Editing a minibinder against a Paenibacillus recombinase domain protein

The target was a resolvase/invertase-type recombinase catalytic domain-containing protein from an unclassified Paenibacillus, and the sequence used may be just one domain of it.

Target sequence: MRCGYIKAKNLREIDGFKSSGQYDKLYVDLIDSQGKTKDRELKRLFAEASKGDTLVIKSFDSACNSSSELCSFLETCKEKGLLLASGDEVEAERLLLDEGYEILRFVTDFVQAKDKVKVKKLGRPQLSYPDNFWQVYLKFRQYEGTGINSHQASEELGININTFYKLVREFEL

Starting binder, a 68-residue minibinder with three helices: SLSPKEQRAMAQLRGLKAYLMELIERIASGEITYDQGREMALERMAEMAEETDSQLLKDILNFIISQQ

Computed backbone of the complex, before any changes:
């Protein structure tokens, strides 16, 4: 059986998932503007699902609010013996064998472990687009003028080059 | 029991783990900082997300990256 799940803050998100998903049952948790929910429908889905069922989500953004929540979600899917399908994918995958889950947990802990290695460096800015990001981006990708390299772009925006590359990755997703 | 696609995805995950273990050693030795190692890990994850033919692995990696 295919069980669809979405965390949604409005009808448009639910309707978008309905039109893109193929599932036998739909479970919806509504979230407030702060992204908060009690996960009542997700808990019900896990209680009702049988081993071998497929859990269908639109994206992990629509199912999880954090990397910690992702790890718990994937662990529960593994424990229940659920297959997972994401996006427009019709076929479910069994990526998360015990080893796969443990690797993903290790990876998540490493990229989130801000205080495990003492660093004598000021904190990074929160990832948000600077006011001039769009104009600088156009020059960086050479859609305007003679173009600029990543060092020039990061200097113009007043951010470090690694933050600039992160913003470009996020913007171009 | 694993399909060829699932086998390739597991191999990619094992490679990612090995890479991160190397970064940890380089951090411990002082060759790189934790912030540098973290950024290198995120970059490798983004590359792997583009390379993999597993949509599930791609979506998981991209989500983890987006939360940073």
């Amino acid at each position: 059986m295919r069980c669809g799940y979405i965390k949604a803050k409005n009808l448009r998100e639910i309707d978008g998932f309905k039109s893109s998903g193929q599932y036998d049952k739909l479970y919806v948790d509504l979230i407030d503007s702060q992204g908060k929910t009690k996960d009542r429908e997700l808990k019900r889905l896990f209680a009702e699902a049988s081993k071998g069922d497929t859990l269908v989500i639109k994206s992990f953004d629509s199912a999880c609010n954090s990397s910690s929540e992702l790890c718990s979600f994937l662990e529960t899917c593994k424990e229940k013996g659920l297959l997972l399908a994401s996006g427009d994918e019709v076929e479910a995958e069994r990526l998360l064998l015990d080893e796969g889950y443990e690797i993903l947990r290790f990876v998540t802990d490493f990229v989130q472990a801000k205080d495990k290695v003492k660093v004598k460096k000021l904190g990074r800015p929160q990832l948000s687009y600077p006011d001039n990001f769009w104009q600088v981006y156009l020059k960086f990708r050479q859609y305007e003028g003679t173009g600029i390299n990543s060092h020039q772009a990061s200097e113009e925006l007043g951010i470090n080059i690694n933050t600039f590359y992160k913003l470009v990755r996020e913007f171009e997703l | 029991s694993l399909s060829p696609k699932e086998q390739r995805a597991m191999a990619q995950l094992r490679g990612l783990k090995a890479y991160l273990m190397e970064l940890i050693e380089r951090i411990a030795s002082g060759e790189i900082t934790y912030d540098q190692g973290r950024e290198m890990a995120l970059e490798r994850m983004a590359e792997m997300a583009e390379e993999t033919d597993s949509q599930l692995l791609k979506d998981i990696l991209n989500f983890i990256i987006s939360q940073q």

The site ran along a target helix bearing Glu99, Ile103, Leu104, Phe106, Val107, Phe110 and Val111. It extended over the preceding stretch from Glu89 to Leu97 and a neighboring patch around Phe60 and Leu70. All structures and binding outcomes here were computed, not measured. The starting binder served as the initial baseline, and each candidate was compared with the baseline it was made from.

The first candidate, with L42I and L56F, was predicted to be about as good a binder as the baseline, which was kept. In the binder's second helix, Ile42 rested on target Val111 as leucine had. In the third, Phe56 retained the leucine's contacts with target Phe60, Leu84, Glu93 and Leu95 and added Leu96. However, the backbones of binder residues 55 and 56 lost their hydrogen bonds to Glu93, which may have offset the extra packing.

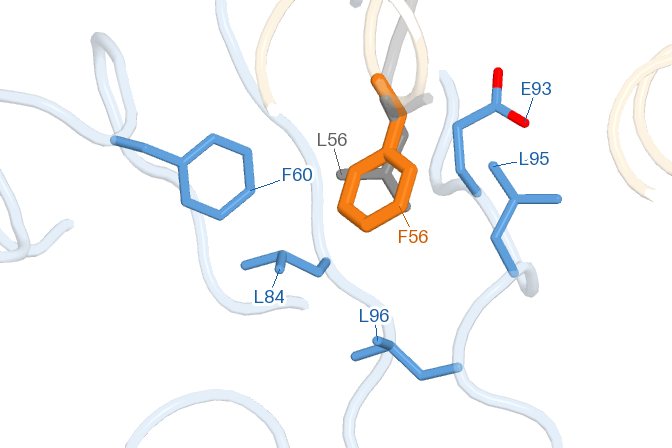
L56F is shown with target Phe60, Leu84, Glu93, Leu95 and Leu96, with the old side chain gray, the new one orange and target residues blue. The close-ups each come from a single predicted structure, whose polar contacts are dashed; the text counts only contacts that most of the models share.

The predicted effect of M45L on binding was neutral, so it was not adopted. Methionine and leucine both lay against target Val107 from the second helix, suggesting that either medium-sized nonpolar side chain would serve. Binder Glu6 lost its salt bridge to target Arg94 at no apparent cost.

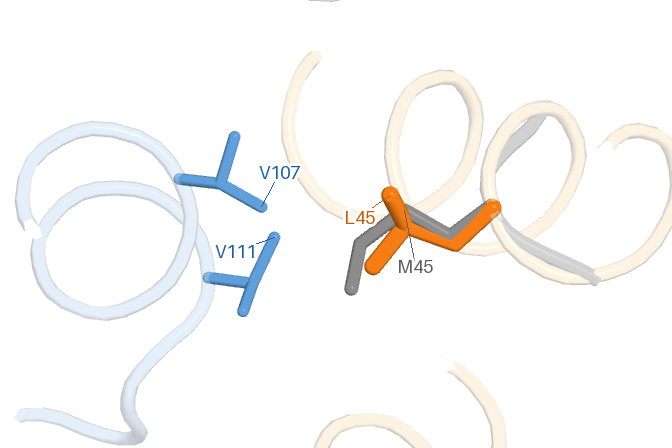
M45L is shown with target Val107 and Val111.

Bearing M21Y, the binder was expected to bind with essentially unchanged strength, and Met21 stayed. The tyrosine in the first helix met target Phe106, just as methionine had, and binder Leu23 picked up target Phe110. Pairing two aromatic rings brought no evident advantage.

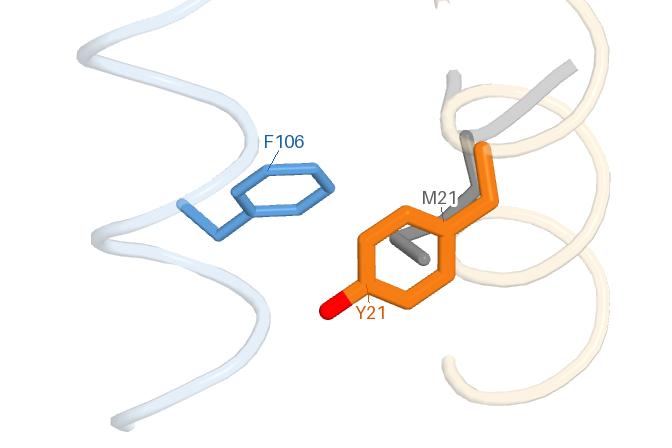
M21Y is shown with target Phe106.

When Q36E was introduced into the baseline, predicted binding held steady, and the edit was dropped. Neither residue at this second-helix position made lasting contact with the target, so the new charge probably had little to act on. The salt bridge from binder Glu6 to target Arg94 and the backbone hydrogen bond from binder Gln55 to target Glu93 both disappeared without a clear penalty.

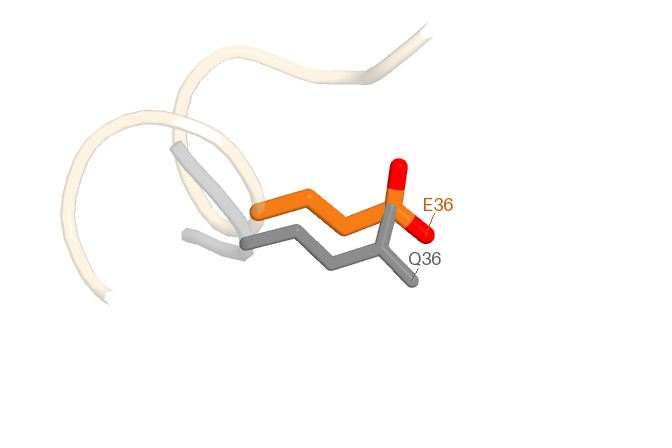
Q36E is shown, with no target residue near enough to draw.

Between the baseline and the G37W candidate, the better predicted binder was the baseline. Gly37, in the second helix, had only grazed target Phe110. Tryptophan pressed against both Phe110 and Val111, but binder Ile27 lost its hold on Phe110. The large ring may have crowded a space that the surrounding side chains already enclosed well.

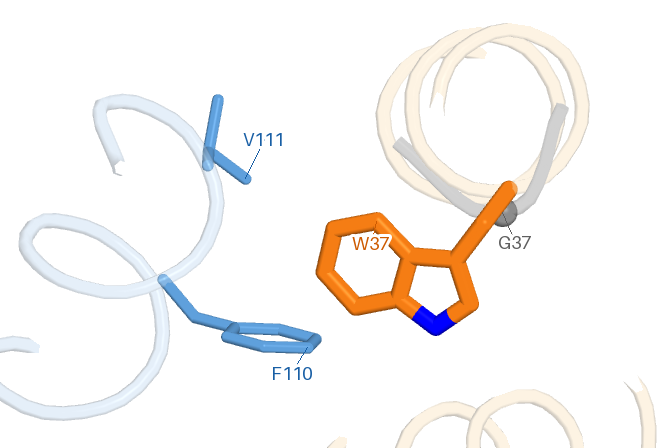
G37W is shown with target Phe110 and Val111.

The Y34F candidate was computed to bind about as well as the baseline and was set aside. Tyr34, in the second helix, had hydrogen-bonded to the backbone of target Phe110. Without the hydroxyl, phenylalanine instead packed against Phe110, Ala113 and Lys114, in what looked like an even exchange.

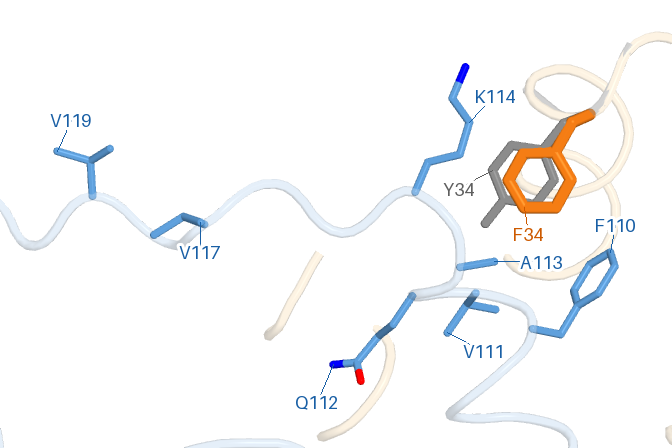
Y34F is shown with target Phe110 through Lys114, Val117 and Val119.

The combined effect of S54A and L56F on predicted binding was detrimental, and both were discarded. Ser54, in the loop before the third helix, had hydrogen-bonded to target Glu93, which an alanine side chain cannot do. Phe56 kept target Glu93 and Leu95 but left Phe60 and Leu84. The backbone bonds from binder residues 55 and 56 to Glu93 also went, as did binder Glu6's packing and salt bridge with target Arg94. Since L56F had been tolerated alongside L42I, the serine may have helped hold this segment in place, though S54A was not tested alone.

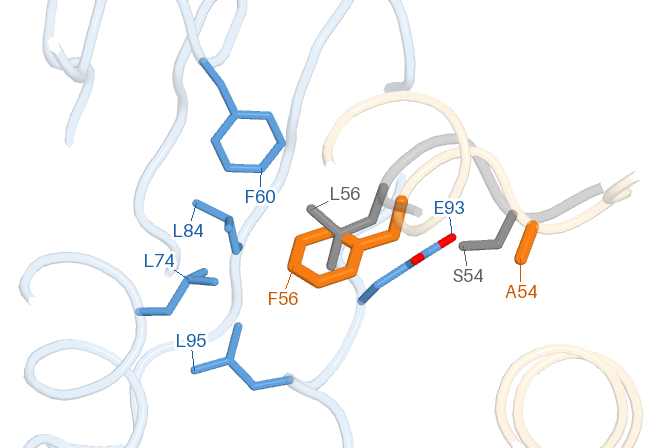
L56F and S54A are shown with target Phe60, Leu74, Leu84, Glu93 and Leu95.

With Q68N, the binder's predicted strength was about the same, and the baseline stood. Gln68, the C-terminal residue, had touched target Val111. The shorter asparagine kept that contact, added Gln112 and hydrogen-bonded to the backbone of Ala113. Bonds made by a mobile chain end may be worth little.

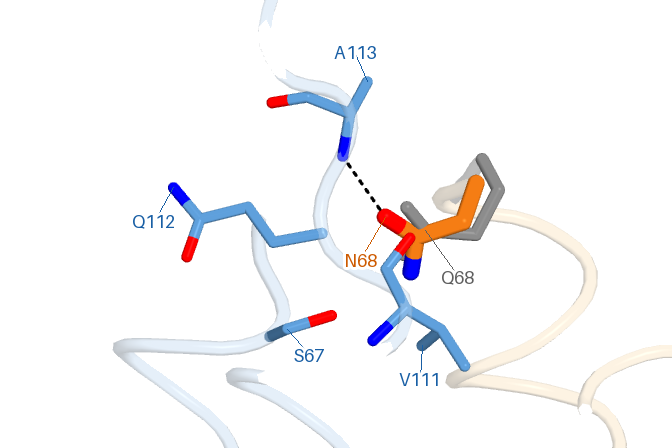
Q68N is shown with target Ser67, Val111, Gln112 and Ala113.

When E6D and Y34M were introduced together, modelled binding stayed level, and neither was kept. In the first helix, Asp6 still touched target Arg94 but lacked the glutamate's salt bridge and hydrogen bond, and it sat near the like charge of target Glu93. Met34 gave up the tyrosine's bond to target Phe110 and scarcely reached that residue. Binder Ser1 also lost its backbone bond to Arg94, while binder Leu23 gained Phe110. These polar links appeared dispensable.

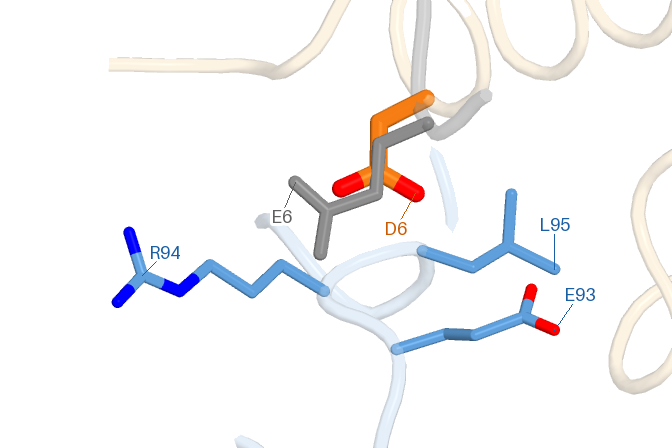
E6D is shown with target Glu93, Arg94 and Leu95.

Of the baseline and a candidate carrying M10R and G37S, the candidate was the better predicted binder, and it became the new baseline. Met10, in the first helix, had lain against target Glu99 and Gly100. Arginine formed a salt bridge with Glu99, packed against Leu95 and hydrogen-bonded to the backbones of Arg94, Leu95 and Leu97. Its positively charged tip is well suited to an acid flanked by backbone carbonyls. Ser37 met target Phe110 with far less bulk than tryptophan, and binder Leu23 replaced Ile27 against that ring. The arginine offered the more obvious explanation, but the two edits were never separated.

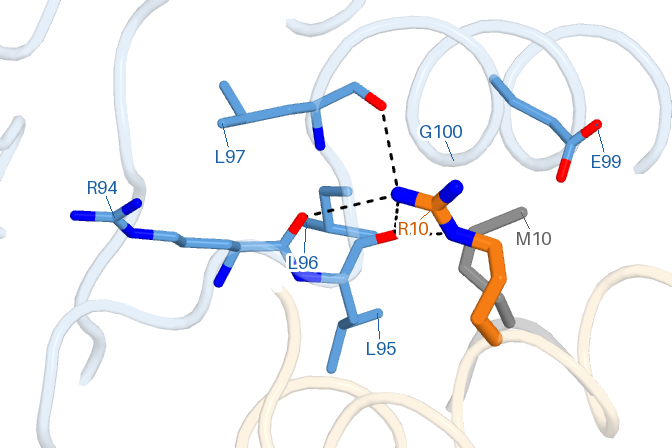
M10R is shown with target Arg94, Leu95, Leu96, Leu97, Glu99 and Gly100.

The candidate with L20W and Q55Y was predicted to be a worse binder than this baseline and was rejected. Trp20, in the first helix, kept the leucine's contacts with target Phe106, Val107 and Phe110 and added a hydrogen bond to the Val107 backbone. At the start of the third helix, Gln55 had by now only brushed target Glu93, whereas tyrosine leaned on Glu89. Binder Lys5 gained a salt bridge to Glu89, and binder Asp59 gained contacts with target Ser59 and the Phe60 backbone. These additions did not explain the decline, although either large ring could have strained the fit.

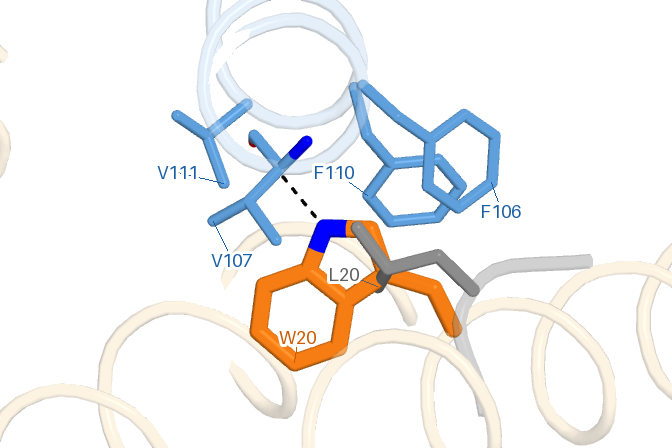
L20W is shown with target Phe106, Val107, Phe110 and Val111.

The computed effect of E6K was neutral, leaving the baseline as it was. Lysine made only glancing contact with target Arg94, where glutamate had packed and hydrogen-bonded to the backbone. Binder Arg10 lost its bonds to the target backbone at Arg94 and Leu95 but gained packing on Leu97. Tolerance of a charge reversal suggested that little depended on an acid at position 6.

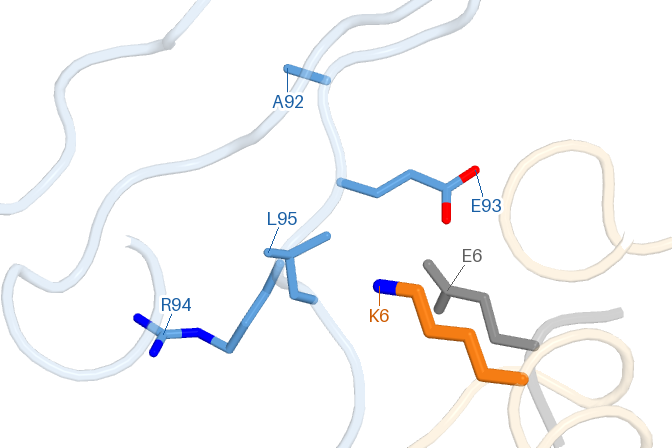
E6K is shown with target Ala92, Glu93, Arg94 and Leu95.

Bearing L42Q and M45F, the binder was predicted to bind less strongly, so neither edit was carried forward. Polar Gln42 lost the leucine's contact with target Val111, while Phe45 spread from Val107 onto Val111. Along the same helix, binder Tyr34 and Arg38 lost their hydrogen bonds to the target backbone, and binder Ser37 came off target Phe110. The pair may have unseated this helix, which had accepted the milder L42I and M45L, but the fault could not be assigned to either edit.

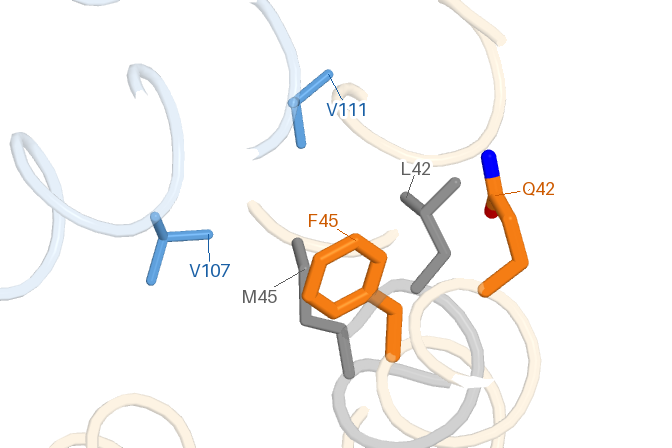
M45F and L42Q are shown with target Val107 and Val111.

When Y34N was introduced, predicted binding changed little, and Tyr34 remained. Asparagine lost the bond to the target Phe110 backbone and made no stable contact of its own. Elsewhere, binder Arg38 reached target Ala113 and binder Lys5 paired with target Glu89. As with phenylalanine and methionine, the tyrosine's hydrogen bond seemed optional.

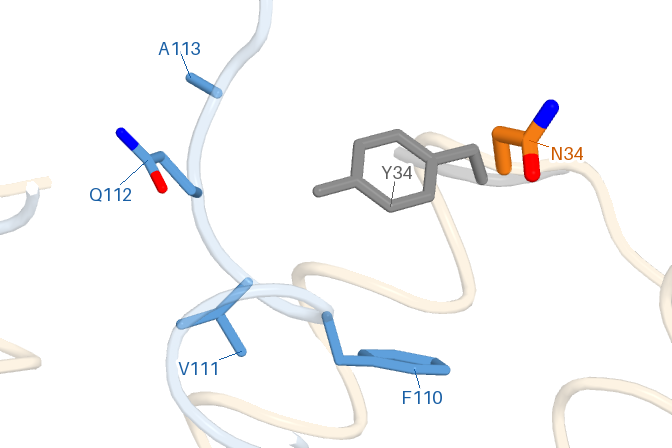
Y34N is shown with target Phe110, Val111, Gln112 and Ala113.

Between the baseline and the Q55V candidate, the predictions favored the candidate, which took over as the baseline. Where glutamine had hardly reached target Glu93, valine packed against Glu89 and its backbone hydrogen-bonded to Glu93. A compact side chain may have let the start of the third helix settle closer. Binder Arg10 lost its backbone partners at target Arg94 and Leu95. Binder Lys5 and Asp59 gained the same contacts as in the L20W and Q55Y candidate, so those alone were unlikely to explain the gain.

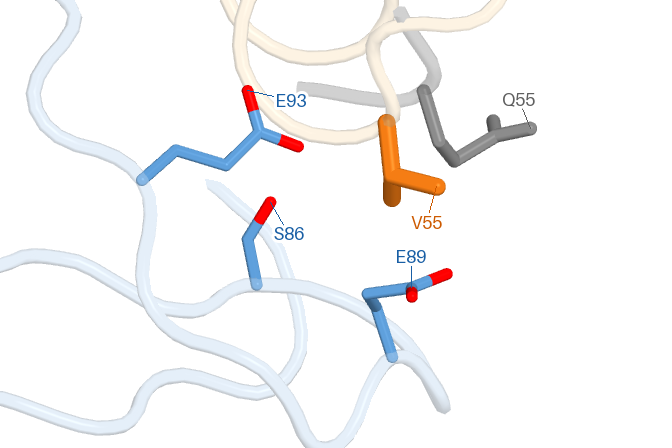
Q55V is shown with target Ser86, Glu89 and Glu93.

The I60V candidate was predicted to be a better binder than the baseline and replaced it. Binder Ile60, in the third helix, had packed against target Phe60 and Leu104. Valine, though a carbon smaller, kept both and also reached Leu70, perhaps because the helix could sit more snugly. The binder's N-terminal end shifted as well: Ser3 and Lys5 met target Glu91, and Glu6 met target Ala92. Salt bridges from Lys5 to target Glu93 and from Glu6 to target Arg94 were lost, along with Ser1's backbone bond to Arg94.

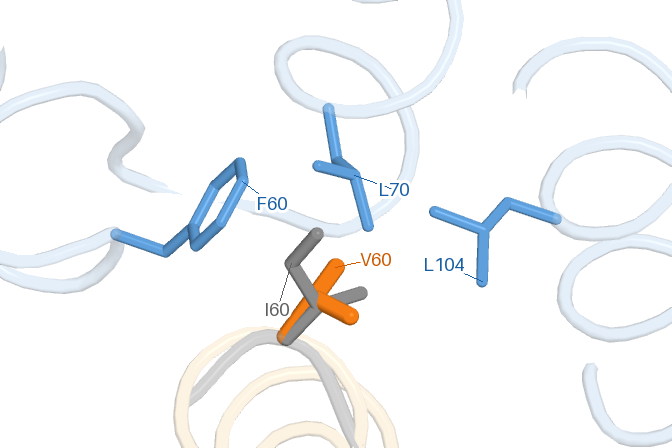
I60V is shown with target Phe60, Leu70 and Leu104, with the old binder laid onto the new pose.

The best design overall carried M10R, G37S, Q55V and I60V. It was predicted to bind far better than the starting binder, and its interface was modelled with confidence.

Final binder: SLSPKEQRARAQLRGLKAYLMELIERIASGEITYDQSREMALERMAEMAEETDSVLLKDVLNFIISQQ

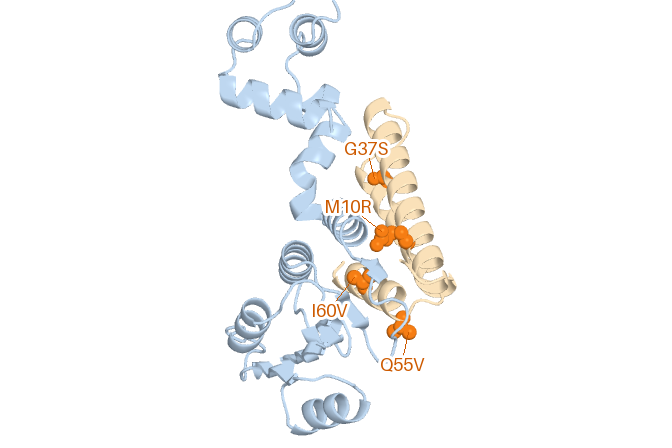
The whole final complex is shown with the target pale blue, the binder pale orange and the side chains that differ from the start as orange spheres.

Taken together, the predictions favored broad nonpolar coverage of this target by moderately sized side chains. Binder Leu13, Leu16, Leu20, Met21, Leu23, Ile24, Ala41, Leu42 and Met45 covered the target helix from Ile103 to Val111. Binder Leu56, Val60, Phe63 and Ile64 covered the patch around target Phe60 and Leu70. Several of these residues were never varied, so their importance was inferred from contacts alone. The clearest preferences were for compact valines at binder positions 55 and 60. Arg10, facing target Glu99 and the nearby backbone, was favored together with a small serine at 37.

The predictions were largely indifferent to the edits tried at binder positions 6, 21, 34, 36 and 68. They argued against tryptophan at 37 and against the pairings S54A with L56F, L20W with Q55Y, and L42Q with M45F. A cautious design would therefore keep Ser54 and a nonpolar residue at 42, and avoid adding large rings where the helices already fit closely.